Side-chain changes in a minibinder against a bacterial glycosidase

The target was a bacterial glycosidase, or possibly one domain of it: MIATPPPPLSSPTAARNGHQPAPPLPGLRSTGRSGSQRIFQKHPLNPLLTPADFPGGRVMYAFNPGAIKVGDEYLMIVDAATLAQPVVFWLARSRDGIQWTVDPEPLDWPAPDHTHAEDCVYDPRITPEPGNPGSYLLMYASSSEATGCRLGLVRTRDFKKFERIGIVSEQGNRNGVLFPEKINGLYARLDRPFGDPNDTCGIWLSYSPDLIYWGRTEPVMSARPGLWDSLKVGAGCVPIRTGKGWLEIYHGVTNTGAGLIYRLGVCLLDLQNPAKVIARGEDAVLWPEHDYELTGRVGNVTFTCNAIVEEPDTDSDQTVRIYYGAADTCIGLAEAKLGDLIDACFTKNPIRLQLVKQ

The starting design was an 86-residue minibinder with three helices: SSELEELFDEYMEAQKEFNEKKREMHKKGVDNISSEEYEELKSIRKRIVEVFEQMKEVVEDAMENGDIDDEVFPYLYLLFFLLHIR

This is the structural model for those sequences.
Amino acid sequence: MIATPPPPLSSPTAARNGHQPAPPLPGLRSTGRSGSQRIFQKHPLNPLLTPADFPGGRVMYAFNPGAIKVGDEYLMIVDAATLAQPVVFWLARSRDGIQWTVDPEPLDWPAPDHTHAEDCVYDPRITPEPGNPGSYLLMYASSSEATGCRLGLVRTRDFKKFERIGIVSEQGNRNGVLFPEKINGLYARLDRPFGDPNDTCGIWLSYSPDLIYWGRTEPVMSARPGLWDSLKVGAGCVPIRTGKGWLEIYHGVTNTGAGLIYRLGVCLLDLQNPAKVIARGEDAVLWPEHDYELTGRVGNVTFTCNAIVEEPDTDSDQTVRIYYGAADTCIGLAEAKLGDLIDACFTKNPIRLQLVKQ
Amino acid sequence: SSELEELFDEYMEAQKEFNEKKREMHKKGVDNISSEEYEELKSIRKRIVEVFEQMKEVVEDAMENGDIDDEVFPYLYLLFFLLHIR
């Protein structure tokens, strides 16, 4: 079937930023710009947010933010670490999404109780609560030396007071992200269980009637030997509803022998059954290439937690903004057209091995 | 102050310099920025990277020599042992 994709939330007619199909992914670093083949354009003044933007001069790393637009204001919840403290969340605000102001103190995070040990928190995904306008859910990684890494969940209306819902996974899980709508009457999430020798190194789907009990767990996607996401894959952004399915901007990892490389890719998931992958692009759409992405706490990382879909000023296609963590050290902005991201889900890489048949 | 403290201060100062230059360039508008200004911004980023790598080298040498003390340990933790996030 060669149906045109449904229009985005705005006019389907758009001038594209000179994109051509992405080149086949090498198993190796890109040598530089390939502007006519790029889908995401990185902001020329990246990184937009750095440790020096944080008051007190004590933050050494600032990365992997959740980001959302509330009314006309952009908000970012940022992973930040100091010499004295493990990763905690800080809030940053912006009116244009380019120039950011960081709050003077970290977020006043809900205190753990004796049944809920929590030593650090990171990689937050911010989801508008289905059926509850003005309420937001934040799913994040919650680490404790006693219990390992699990998924935490909190609710907020104002990004100042956070109400704890709880720890909502067993030990050994990261990259949890809630769908922005109930699916077949249930809350739905993507996540990535890990820690067993036989783990899938991939994305799973679970459902909940109440945000507390999670079940009906199904595998969604696994790593693909021979491609850029051959070691492991995890959910990145909160999924975006489109006429062709849920667009997921996800991360994948390659082991090069000299280290790991974290890149972003795209896929479309079925609207009624997100465990069904409709299309999965065989090329990455964002990757480390600049010195601030190649070197840092963990070199060769580009990693995202939210995407913001902007309405166009004219008849152009919708712009998708992502704020991505670079080398677990700083934060950049990249932008793409929604239509180009959807098209990228159908990109083939001619050197890919046929491993799905095995 | 110690070598690591001096390097950390240099790291933070270079980050401030980068941010100040970036804000000046942003006020001009991205379309009005010269290639020389972009190269200056890139030069500051290279200094940030160089200082960060120097901190890693100092800590790595301390690890190899068994010289982990109260001065080195916070940097060891931040640079090498937040691995469970990944």

The site consisted largely of loops. Binder helix 1 ran along the target from Pro44 to Met60, passing the acidic Asp53. Helices 2 and 3 met over target Met60 and Tyr61, and the binder's tail reached a charged region containing target Arg174, Arg297 and Asp328. All structures and binding changes here were computed, not measured.

The first trial put isoleucine in place of binder Arg86, which lay against target Tyr262, Val298 and Val301 and paired with Asp328, close to the like charge of Arg297. The prediction was no real shift in binding, so arginine stayed. Isoleucine touched target Phe194 instead, and relief from repulsion may have offset the lost salt bridge.

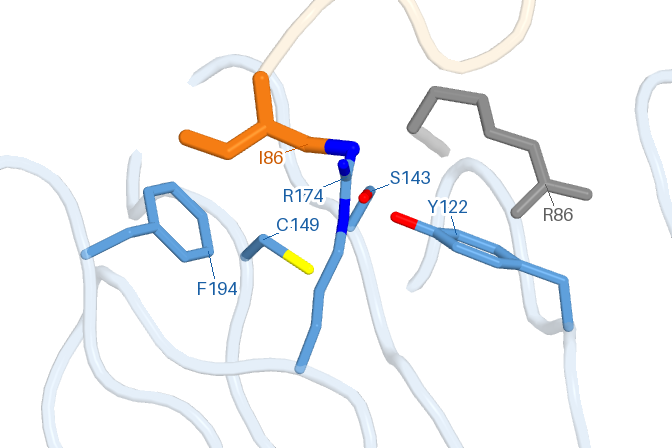
Isoleucine (orange) in place of binder Arg86 (gray), with target residues including Arg174 and Phe194 (blue) and the old binder overlaid on the new pose. These views use one predicted model apiece and draw its polar contacts as dashes; a bond that most other predictions lack is treated as absent in the text.

The second trial put leucine in place of binder Arg45, phenylalanine in place of Leu79 and asparagine in place of Leu82. The arginine had paired with target Asp291, Leu79 had made only glancing contacts, and Leu82 had rested on target Tyr61 and Arg297. The variant behaved in the model like the best design so far and was set aside. The new leucine met target Pro47 and Tyr292, perhaps compensating for the lost salt bridge and the asparagine's scant contact.

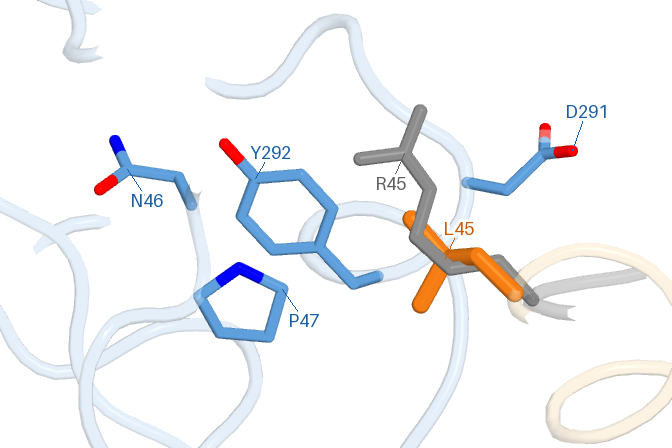
Leucine in place of binder Arg45, with target Asn46, Pro47, Asp291 and Tyr292.

The third trial put phenylalanine in place of binder Asn19, which hydrogen-bonded to target Thr50 and Asp53. Afterward, the binder was predicted to hold on far more loosely, and the mutation was dropped. The ring lay against target Ala52 and Asp53, probably covering a charged group while depriving it of a polar partner.

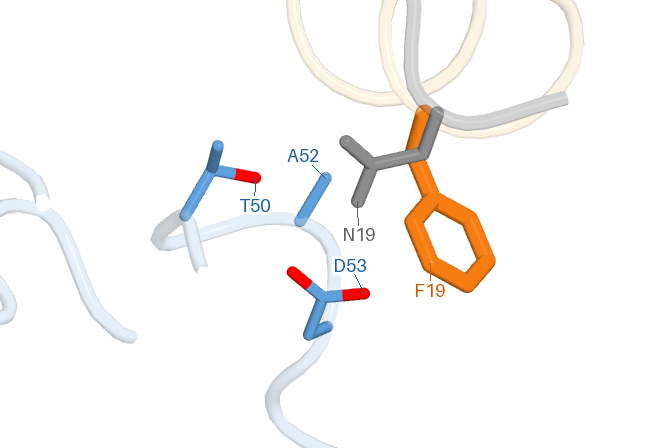
Phenylalanine in place of binder Asn19, with target Thr50, Ala52 and Asp53.

The fourth trial put asparagine in place of binder Glu53, which leaned on target Thr295. What came out was essentially unchanged predicted binding, and the starting design stood. The shorter side chain only grazed that threonine, suggesting that the contact contributed little.

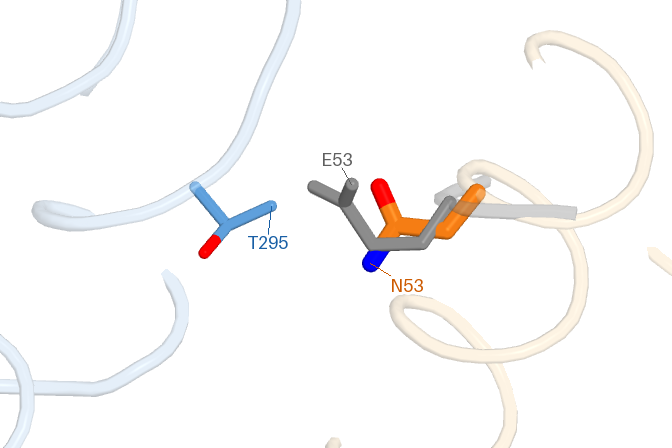
Asparagine in place of binder Glu53, with target Thr295.

The fifth trial put lysine in place of binder Ile85, which touched target Tyr122 and bonded through its backbone to Arg174. This variant was modelled as an improved binder and became the best design so far. Lysine kept the backbone bond but left the tyrosine, while binder Leu82 and Leu83 gained contacts with target Ala81 and Cys120, respectively. The lysine's own contacts did not explain the gain, though the tail may have settled more favorably.

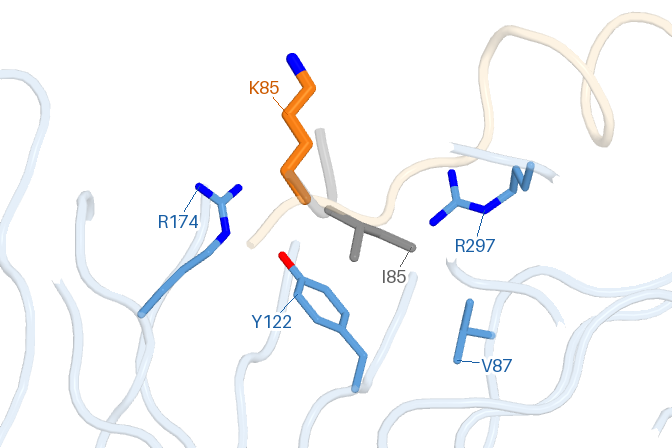
Lysine in place of binder Ile85, with target Val87, Tyr122, Arg174 and Arg297.

The sixth trial put methionine in place of binder Glu5, which had no stable contact, and arginine in place of Lys22, which touched target Leu45 and bonded to the backbone of Pro47 and Leu48. The binder was then predicted to grip more tightly, and both mutations were carried forward. Arginine preserved those interactions and added a salt bridge to target Asp53, while methionine found no lasting partner. Arginine's broad charged tip can serve several oxygens at once, a plausible source of the gain, although neither mutation was tested alone.

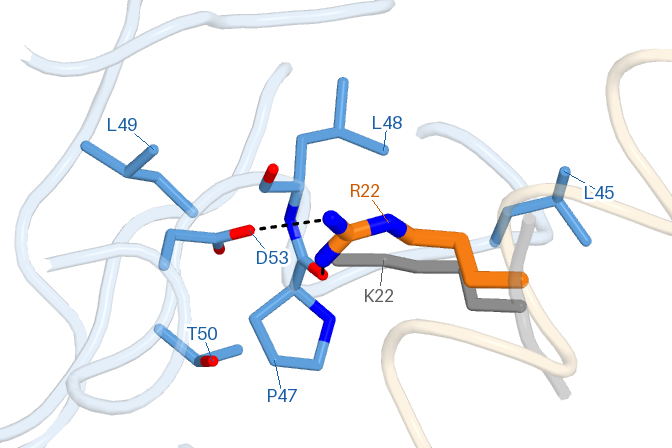
Arginine in place of binder Lys22, with target Leu45, Pro47, Leu48 and Asp53.

The seventh trial put tyrosine in place of binder His84, which by then sat against target Phe63 and Tyr122 and hydrogen-bonded to Asp123 and Arg297. Computed binding hardly moved, so histidine remained. Tyrosine kept the aromatic neighbors and bonded to target Asn64 and Asp123, so either polar ring seemed to suit this spot.

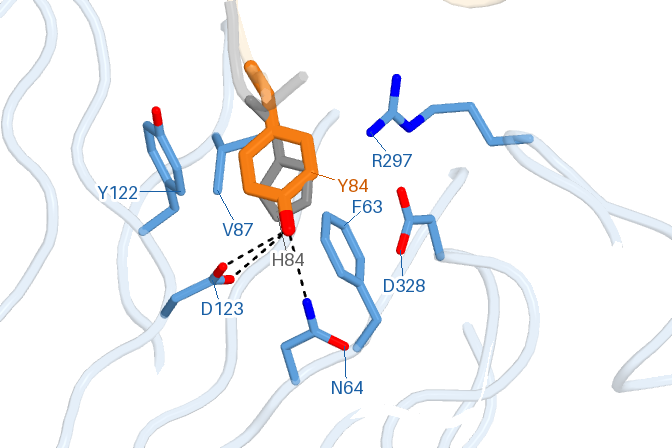
Tyrosine in place of binder His84, with target Phe63, Asn64, Tyr122, Asp123 and Arg297.

The eighth trial put arginine in place of binder Phe52 and isoleucine back in place of Lys85. The phenylalanine had covered target Met60, Tyr61, Gly296 and Arg297, while the lysine now only brushed Arg174. The variant behaved as a weaker binder in the prediction and was rejected. Arginine hydrogen-bonded to target Thr295 but left Met60 and Tyr61, and isoleucine regained Tyr122. Lost hydrophobic packing was a likely cost, but the trial also undid an earlier favorable mutation.

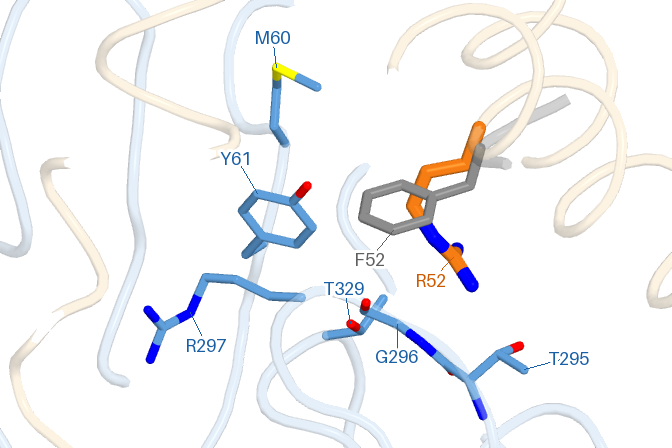
Arginine in place of binder Phe52, with target Met60, Tyr61, Thr295 and Gly296.

The ninth trial put histidine in place of binder Arg22, which linked the target's Leu45 loop with Asp53, and lysine in place of Leu79, which skimmed target Met60 and Tyr61. The modelled hold became far looser, and neither was kept. The binder shifted, with histidine bonding to the backbone of target Leu45 and Pro47 and lysine touching Pro86. Shorter and mostly neutral, histidine made no salt bridge, which may explain part of the loss.

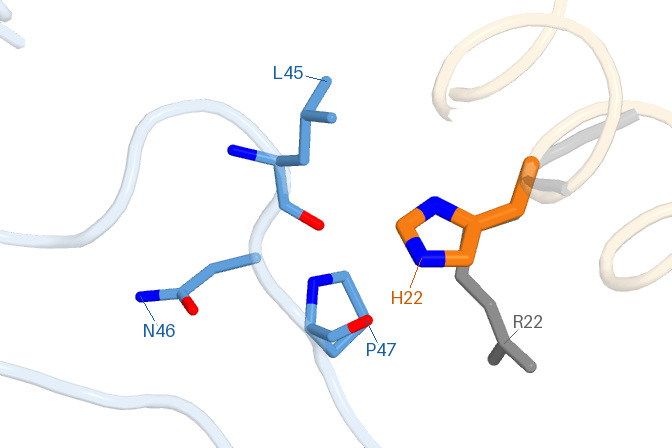
Histidine in place of binder Arg22, with target Leu45, Asn46 and Pro47 and the old binder overlaid on the new pose.

The tenth trial put leucine in place of binder Phe18 and asparagine in place of Leu82. The former had touched target Pro47 and Thr50, and the latter had nestled among Tyr61, Ala81, Pro86, Val87 and Arg297. The result was a steep decline in predicted binding, and the pair was discarded. The pose moved, and neither new residue kept a steady contact. The same asparagine had been tolerated in the second trial, so the cost may have come from losing the ring, or from binder Leu82 having since become more enclosed.

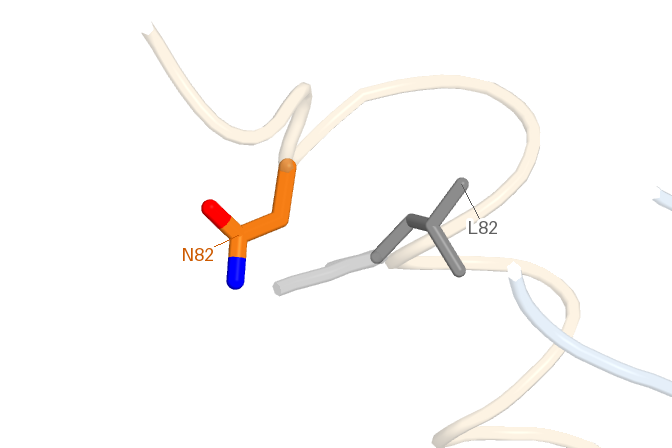
Asparagine in place of binder Leu82, with the old binder overlaid on the new pose and no target residue near enough to draw.

The eleventh trial put glutamate in place of binder Leu41, methionine in place of Leu82 and glutamate in place of Lys85. These had respectively touched target Leu45, occupied the patch beside Tyr61 and brushed Arg174. The variant was computed to be a poorer binder and was not retained. In a shifted pose, binder Glu85 formed a salt bridge with target Arg174, but the other new residues made little contact and binder Arg22 lost target Asp53. The new charge pair apparently could not repay those losses.

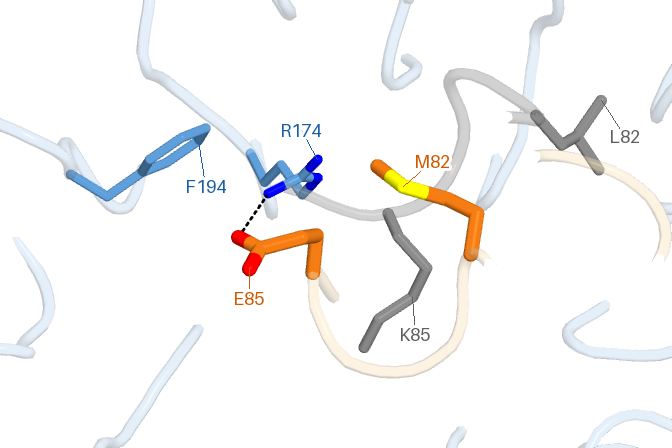
Methionine in place of binder Leu82 and glutamate in place of Lys85, with target Arg174 and Phe194 and the old binder overlaid on the new pose.

The twelfth trial put tryptophan in place of both binder Phe8, which touched target Arg58, Met60 and Leu83, and binder Val30, which touched target Pro44. The binder was expected to hold about as tightly as the best design so far, which stayed unchanged. Binder Trp8 kept only target Met60, while binder Trp30 added target Pro5, so gains and losses may have cancelled.

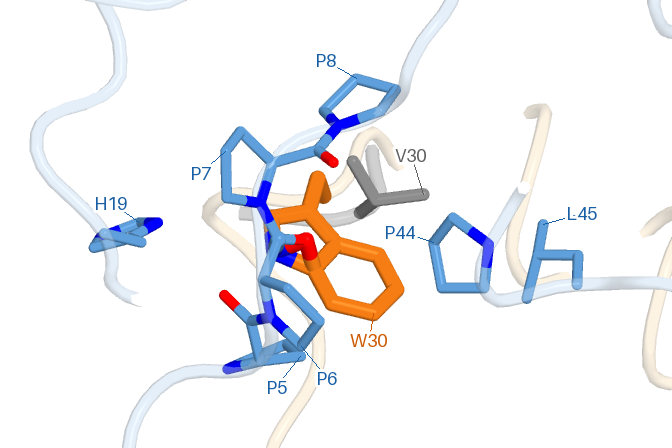
Tryptophan in place of binder Val30, with target residues including Pro5, Pro44 and Leu45.

The thirteenth trial put glutamate in place of binder Lys46, which scarcely reached target Asp291. This brought no appreciable shift in predicted binding and was not adopted. Glutamate sat near the like charge of that aspartate, but the encounter was presumably too loose to matter.

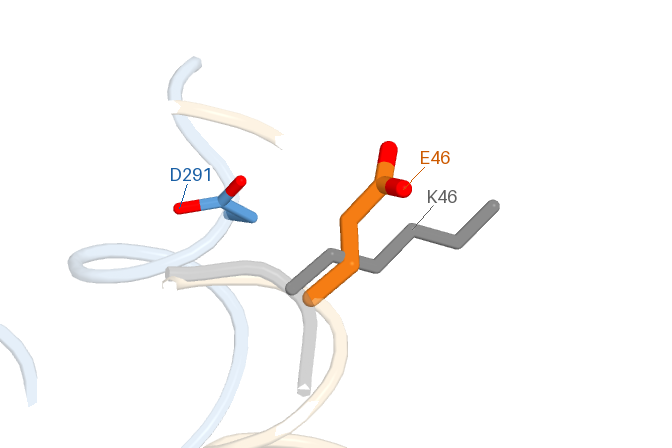
Glutamate in place of binder Lys46, with target Asp291.

The fourteenth trial put glutamine in place of binder Arg45, arginine in place of Lys56 and alanine in place of Leu78. The old arginine had engaged target Asn46, Asp291 and Tyr292, the lysine had grazed Gly296, and the leucine had covered Met60, Tyr61, Thr82 and Leu83. The variant behaved as a stronger binder in the model, and all three were carried forward. Glutamine kept target Tyr292, the new arginine bonded to the backbone of Gly296 and Arg297, and alanine retained a backbone bond to Tyr61. Binder Tyr77 also gained target Ala84 and Gln85. The new bonds and room freed by alanine may both have helped, but their shares could not be separated.

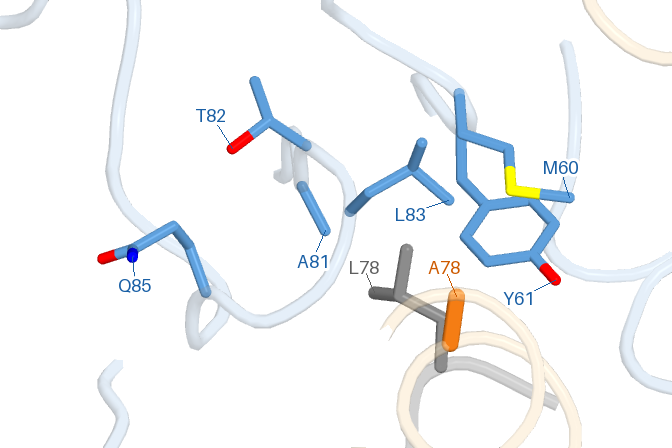
Alanine in place of binder Leu78, with target Met60, Tyr61, Thr82 and Leu83.

The fifteenth trial put leucine in place of binder Phe8, which rested on target Met60 and Leu83, and glutamate in place of binder Arg86, which touched target Tyr262, Val301 and Phe303 and paired with Asp328. The predicted hold loosened, and both were dropped. Leucine kept only target Met60, while glutamate formed salt bridges with Arg174, Arg192 and Lys232. Packing lost at these positions and at binder Tyr77 and Leu82 may have outweighed the new charge pairs.

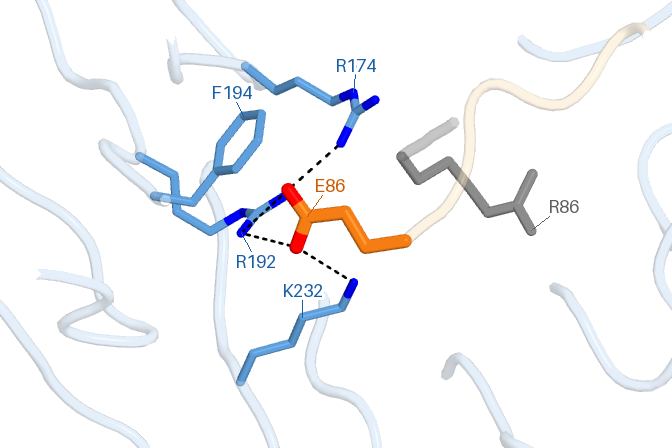
Glutamate in place of binder Arg86, with target Arg174, Arg192, Phe194 and Lys232 and the old binder overlaid on the new pose.

The overall best came from the fourteenth trial and was predicted to bind far better than the start. It carried Met5, Arg22, Gln45, Arg56, Ala78 and Lys85: SSELMELFDEYMEAQKEFNEKRREMHKKGVDNISSEEYEELKSIQKRIVEVFEQMREVVEDAMENGDIDDEVFPYLYALFFLLHKR

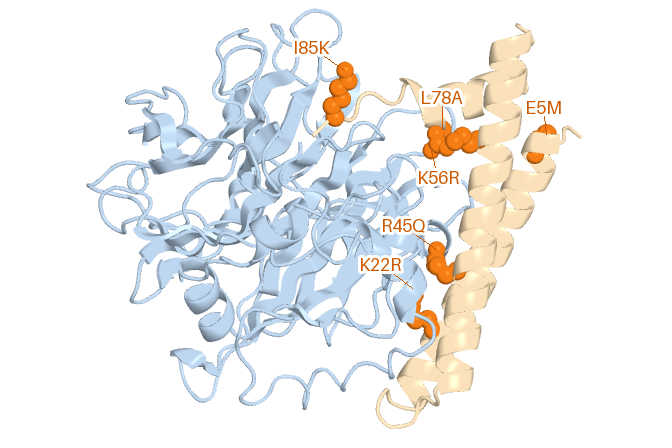
The final complex, with the target pale blue, the binder pale orange and side chains that differ from the start as orange spheres.

On binder helix 1, the predictions favored polar partners for target Thr50, Asp53 and the nearby backbone, supplied by asparagine at 19 and arginine at 22. They also favored designs that kept hydrophobic packing, with binder Phe18 on target Pro47 and binder Phe52 and Leu82 around target Tyr61, although this evidence came from combined mutations. Binder Gln45, Arg56 and the small Ala78 were favored as a set. In the tail, lysine was preferred to isoleucine at 85, either polar ring served at 84, and arginine or isoleucine was tolerated at 86.

The predictions argued against an aromatic ring at binder position 19 and against exchanging established packing for new charge pairs. Extra bulk at binder positions 8 and 30, or altered charge at 46 and 53, brought no predicted benefit. The favored binder kept the target's hydrophobic patches covered while offering hydrogen bonds to the backbone of its loops.